# Nanobody mutations against a Burkholderia YgiW/YdeI family stress tolerance OB fold protein

Target: MKKLIVVMTLVSACINAFADDSPSAAAHTESVTVKQLLASGVDDQPAMLRGHITKPLGDDKYVFTDGTGELVVKVKRKLLPNGQSVAPERTVELTGKWDHEKSPEQSKLKVKQLRLIP

Starting nanobody, numbered sequentially along the chain: QVQLQESGGGLVQPGGSLRLSCAASGSIFHNRSMGWYRQDPGKGRELVALIISEVLFYYAGSVKGRFTISRDNAKNTVYLEMSSLKPEDTAVYYCNAFRFNRYSRYEEFWGQGTQVTVSS

Co-folded model of the target and the binder:
């Protein structure tokens, strides 16, 4: 009786320790290329990309490139500096989750954090 | 001299069809995203259709299902097939090409435009 209760308590504590917010998960996200993400990315995979936002597509969507390929990113307005689009010449680091769809035009990186690179 | 040259505009009746062409020099055409914008007098240019990559395309909601963008790499040409044309499609249509080059610089080119007029 006592031994089983102790084991269940430790499991609960471990579960609570991993119920962290997106910023902590983003801190452990590995950098990938657009090409790698398109070739082998799985749905809900955390990803970090470094490159350029080029063309707005509406609905908070943009074309993104790092020189290895192009994909669509979704960047909510609150993540944009001063609520304004980033100039294509600015290098950005995007951290988010890959939303993989069978139709390529529906696949996108759902961005959680945008960082301007100096 | 490196240029984008549009052709195929003209006067058409509502419900009609047109095919726009954009001929590009090889140095502009290769490894670039290409697309079509349109503009009414006194307004900004509106994105109509874009080839983002070999498998990734964009269409504005107002033209989706009626317009098709395509490219012919052998001819260095991008096309816009327009069908079921409406008076609201009347505009100057511009070809656009953009990329990041190997030196991480953004390059963007525009054609001179071609007039499309859909008479009511």

All structures and outcomes here are computed predictions, with no experimental check.

## F100→Y

The binder's F100, in CDR3, rested against target H52, P88 and E89. With F100→Y applied, predicted binding was reduced. Tyrosine hydrogen-bonded to H52 and reached T65 but left P88 and E89, so the polar bond may not have repaid the lost packing.

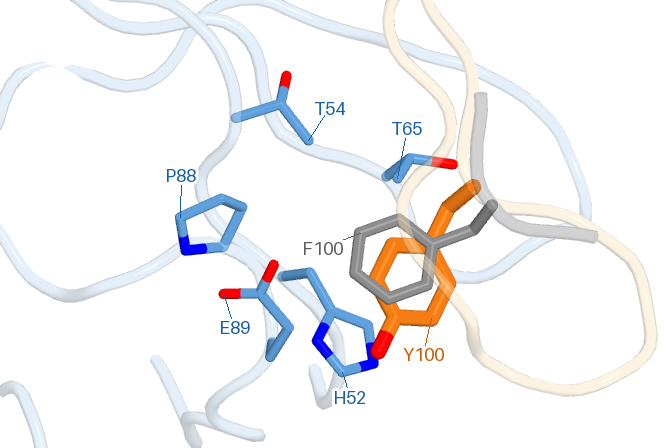
F100→Y near target H52, P88 and E89, with the old side chain gray, the new one orange and target residues blue. Each close-up shows one of several predicted models, with close polar atoms joined by dashes; the discussion ignores those that don't recur across predictions.

## L50→K

In CDR2, L50 only grazed target L57 and V63. When it became lysine, predicted binding went down sharply, and no reliable pose emerged. A positive charge may be poorly tolerated beside these nonpolar residues and target K55.

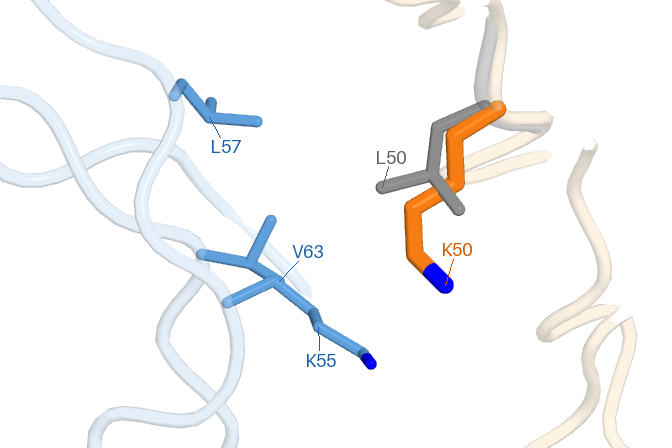
L50→K laid onto the earlier pose, near target K55, L57 and V63.

## S33→Y

S33, in CDR1, had no lasting contact with the target. Versus the best design so far, S33→Y was predicted to bind better, and it was carried forward. The tyrosine hydrogen-bonded to target T54 and lay against T54, K55, V63 and E70. Its ring probably filled space that serine could not reach.

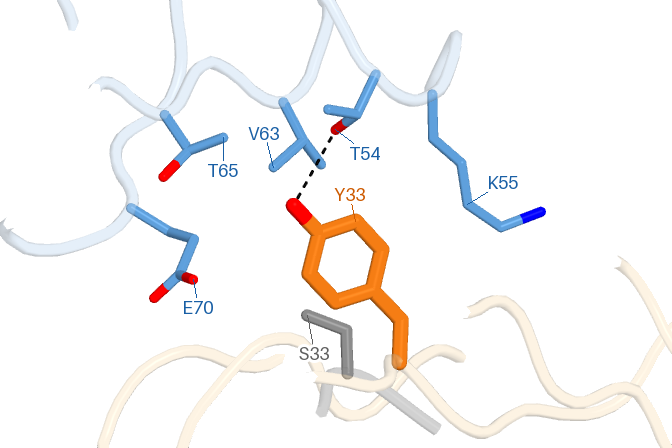
S33→Y with target T54, K55, V63 and E70.

## Y33→V and F100→S

This mutant replaced both Y33 and F100, which now touched target H52, T54 and P88. With both mutations applied, modelled binding was greatly reduced. Valine kept only E70, and the new serine made glancing contacts. Shrinking both rings probably removed too much packing, though the blame cannot be divided.

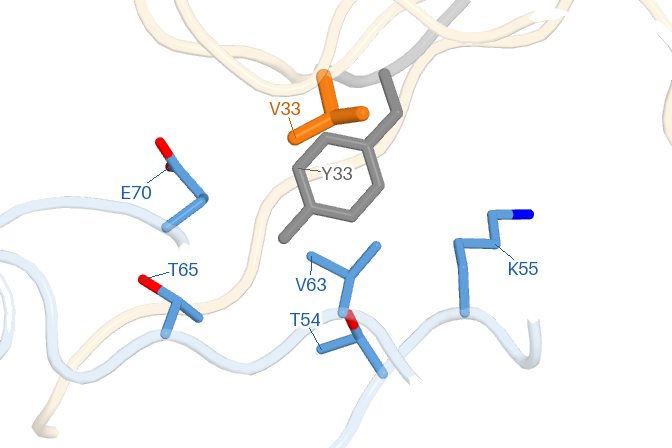
Y33→V with target T54, K55, V63 and E70.

## Y33→W and L50→V

Y33 was enlarged while L50, now resting on target K55, was shortened. Predicted binding went down steeply. Tryptophan retained K55 and V63 but lost T54 and E70, and valine merely brushed target L57. Either the missing hydroxyl or a poorer fit at either position could have contributed.

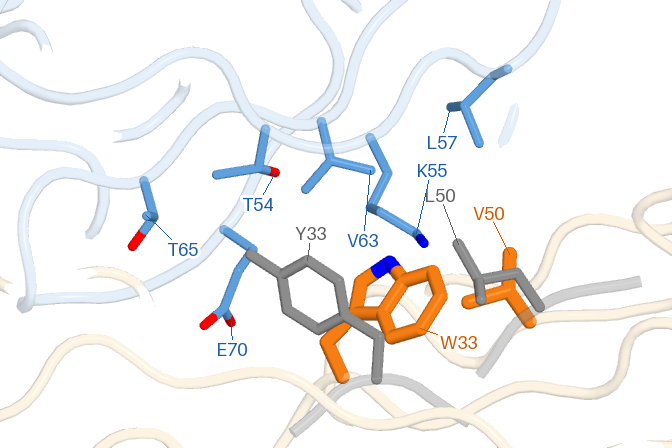
Y33→W and L50→V with target T54, K55, L57, V63 and E70.

## Y106→I

In CDR3, Y106 leaned on target loop residues P88 and E89. Y106→I was predicted to bind about as well as the best design so far and was not kept. Isoleucine retained only P88, suggesting that the ring added little.

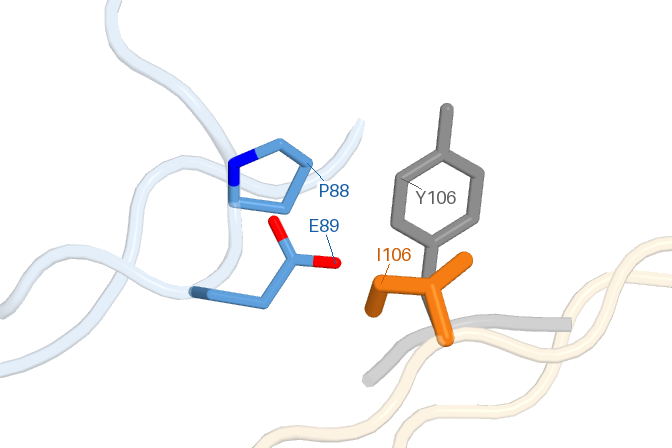
Y106→I with target P88 and E89.

## Y33→K

Y33 spanned target T54, K55, V63 and E70. With Y33→K applied, predicted binding was much reduced. The nanobody adopted a different pose, with lysine just skimming target E105. Although E70 offered an opposite charge, a flexible chain apparently could not replace the ring and hydroxyl.

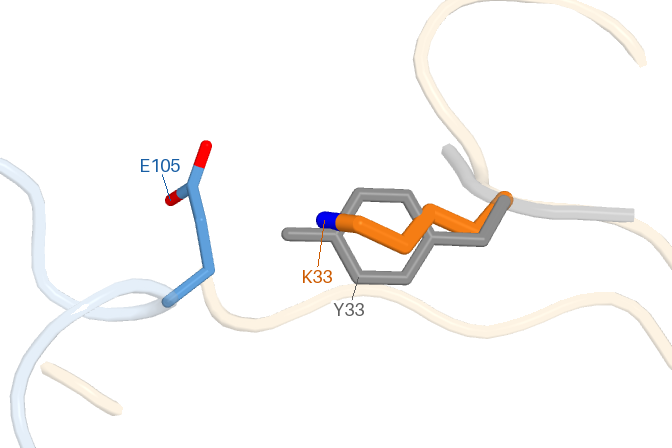
Y33→K near target E105, with the old binder laid onto the new pose.

## L56→R

L56, in CDR2, sat against target E70, L71 and E105. When it became arginine, computed binding went down markedly. Arginine touched target L38 and E105 and hydrogen-bonded to the S107 backbone, while binder Y33 lost T54 and K55. The longer chain seems to have found new partners at the expense of the central contacts.

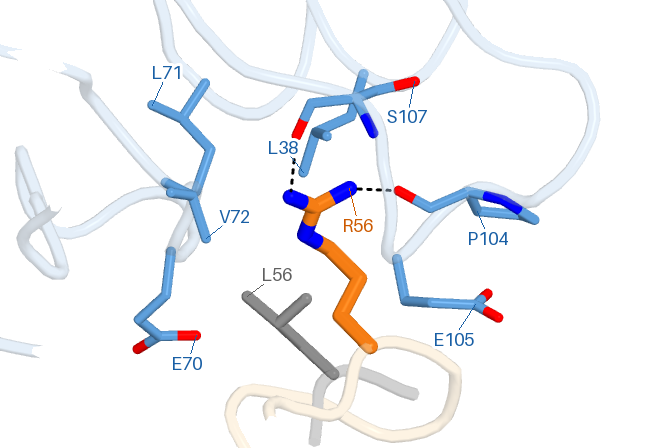
L56→R with target L38, E70, L71, E105 and S107.

## L50→I and L56→A

L50 touched target K55, and L56 touched E70, L71 and E105. Versus the best design so far, the double mutant was predicted to bind worse. Isoleucine kept K55, alanine kept only L71, and the pose shifted. Binder K64 gained a salt bridge to target E105, but Y33 lost T54, perhaps the costlier change.

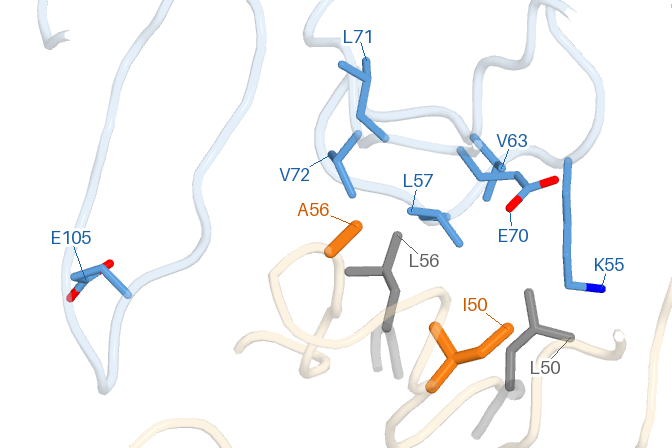
L50→I and L56→A with target K55, E70, L71 and E105.

## L50→F

Here L50, beside target K55, was changed alone. With L50→F applied, predicted binding was reduced. Phenylalanine still touched K55, but binder Y33 left T54 and K55 and hydrogen-bonded to E70 instead. The added bulk may have displaced the tyrosine.

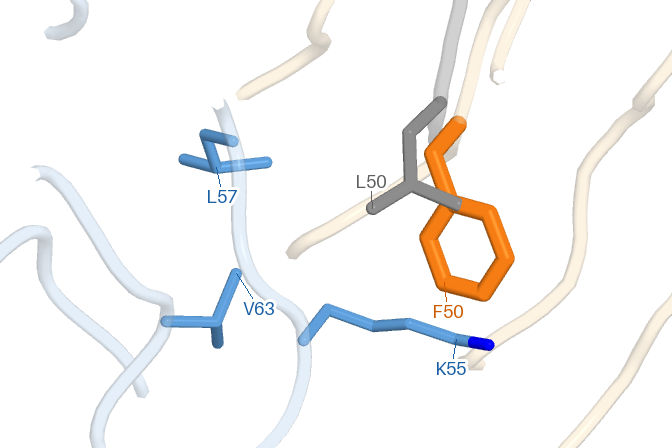
L50→F with target K55, L57 and V63.

## F100→P

F100 covered target H52, T54 and P88. When it became proline, predicted binding went down. H52 contact disappeared, and binder Y106 lost E89. Proline's short reach and constrained backbone may both have hindered the loop.

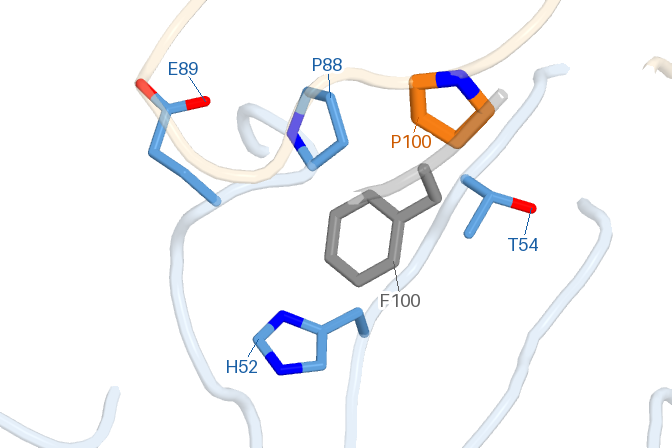
F100→P with target H52, T54 and P88.

## F100→L and S104→F

F100 was changed again, along with CDR3's S104, which scarcely reached target E89. The pair was predicted to bind better than the best design so far, and both mutations were carried forward. Leucine preserved the contacts with H52, T54 and P88, while F104 added packing on H52. Sharing the histidine between two nonpolar side chains plausibly helped, but neither mutation was tested alone.

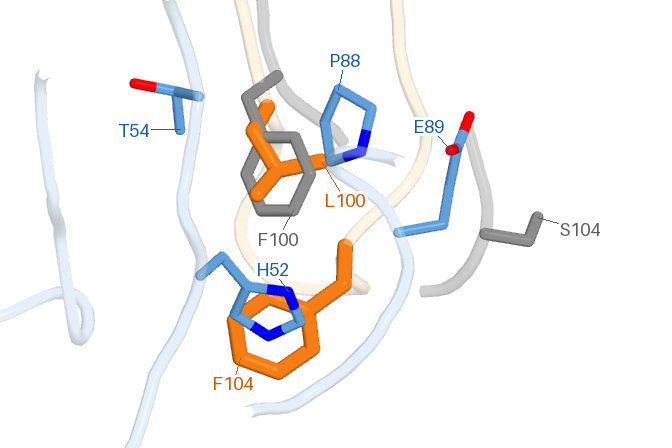
F100→L and S104→F with target H52, T54, P88 and E89.

## L56→I and Y106→L

L56 now contacted target E70, L71, V72, P104 and E105, while Y106 touched E89. With both replaced, modelled binding was greatly reduced. I56 kept only E105, L106 rested on P88, and binder Y33 lost T54 and K55. Because isoleucine had been tolerated at 106, branching near the backbone at 56 is the likelier, though unproven, cause.

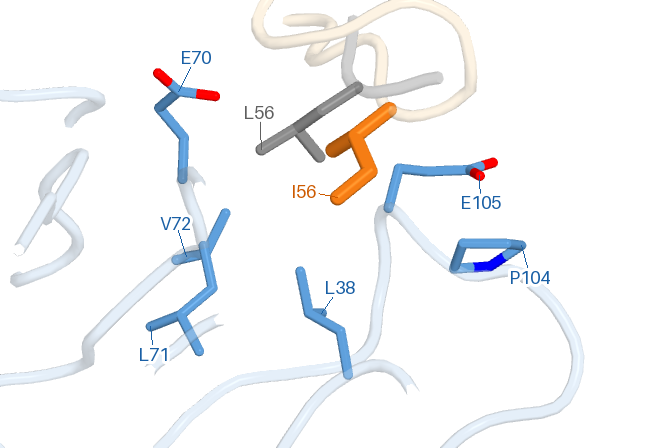
L56→I with target E70, L71, V72, P104 and E105.

## F57→I

The binder's F57, in CDR2, hardly met target E105. When it became isoleucine, predicted binding stayed about level, and the mutation was not kept. Isoleucine was equally peripheral, which probably explains the tolerance.

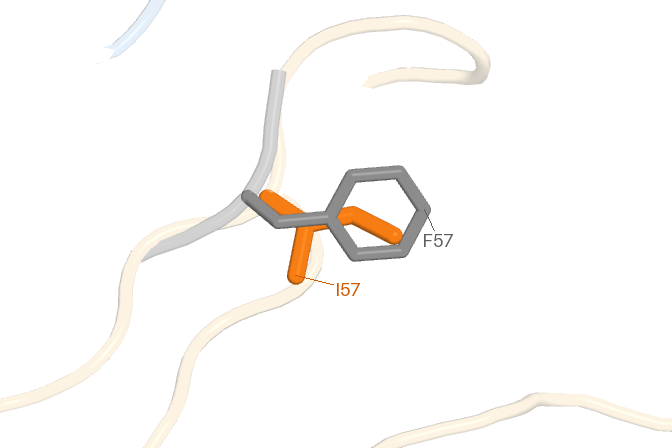
F57→I, with no target residue close enough to be drawn.

## Y58→G and L100→V

CDR2's Y58 lay on target L57 and hydrogen-bonded to its backbone, while L100 touched H52, T54 and P88. Versus the best design so far, this mutant was predicted to bind far worse. Both replacements made only faint contacts, the pose shifted, and binder Y33 lost T54. Trimming both sides of the interface probably loosened the fit.

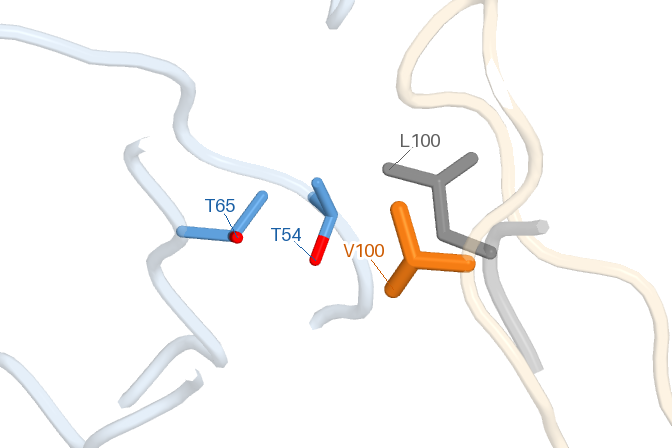
L100→V near target T54 and T65, with the old binder laid onto the new pose.

## Y58→F

This mutation removed only the hydroxyl from Y58, the partner of target L57. With Y58→F applied, predicted binding was roughly maintained, and tyrosine was retained. Phenylalanine still lay on L57 without the hydrogen bond, suggesting that the bond added little.

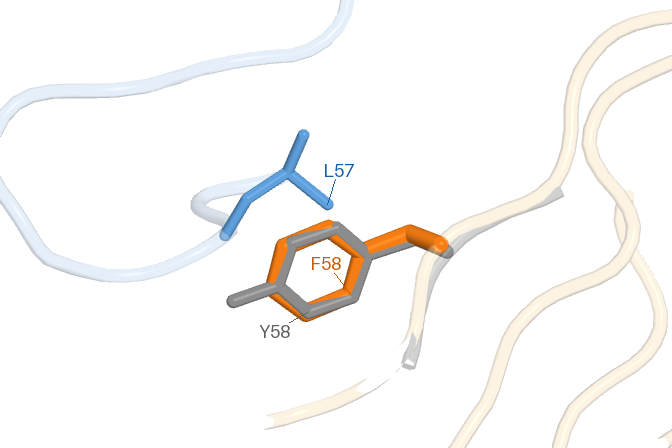
Y58→F with target L57.

## Y106→S

Y106 rested on target E89. When it became serine, predicted binding went up, and the mutation was kept. S106 hydrogen-bonded to E89 through both its side chain and its backbone. A small polar residue probably let the loop approach the glutamate more favorably.

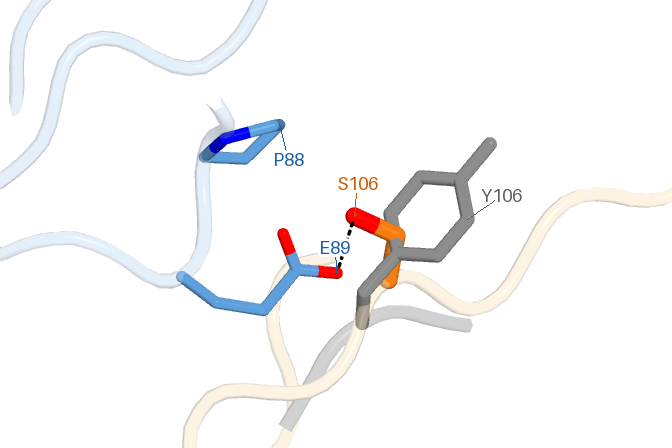
Y106→S with target P88 and E89.

## What the target wants from a binder

The best design overall carried S33→Y, F100→L, S104→F and Y106→S. It was predicted to bind far better than the start, with a confidently modelled interface.

Final nanobody: QVQLQESGGGLVQPGGSLRLSCAASGSIFHNRYMGWYRQDPGKGRELVALIISEVLFYYAGSVKGRFTISRDNAKNTVYLEMSSLKPEDTAVYYCNAFRLNRYFRSEEFWGQGTQVTVSS

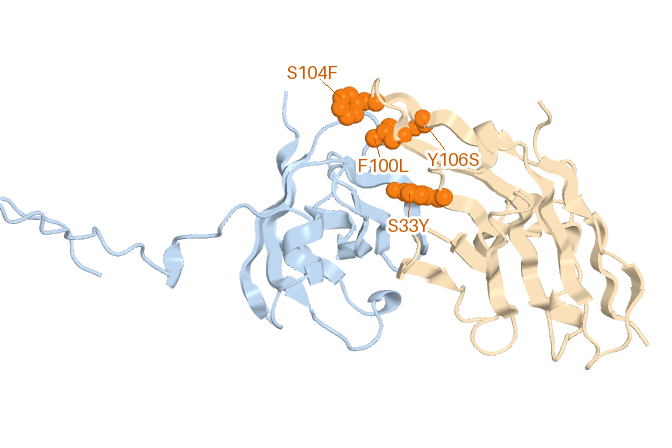
The final complex, target pale blue and binder pale orange, with side chains that differ from the start as orange spheres.

The predictions favor tyrosine at binder position 33, lying across the target's strands and hydrogen-bonding to T54. That bond vanished in many of the poorer mutants. Around it, binder I52 packed on V63 and E70, and F98 on T54 and K55. Target K55 also took hydrogen bonds from binder Y37 and N96 and a salt bridge from E108. None of those five binder positions was varied.

In CDR2, the predictions favor leucine at 50 and 56, and an aromatic ring at 58 against target L57, with its hydroxyl optional. In CDR3, they favor the nonpolar pair L100 and F104 around target H52, and a small hydrogen-bond donor at 106 facing E89.

They disfavor positive charges at binder positions 33, 50 and 56, extra bulk at 50, tyrosine or proline at 100, and shrinking several packing residues at once. New polar contacts did not rescue predicted binding when established packing was lost.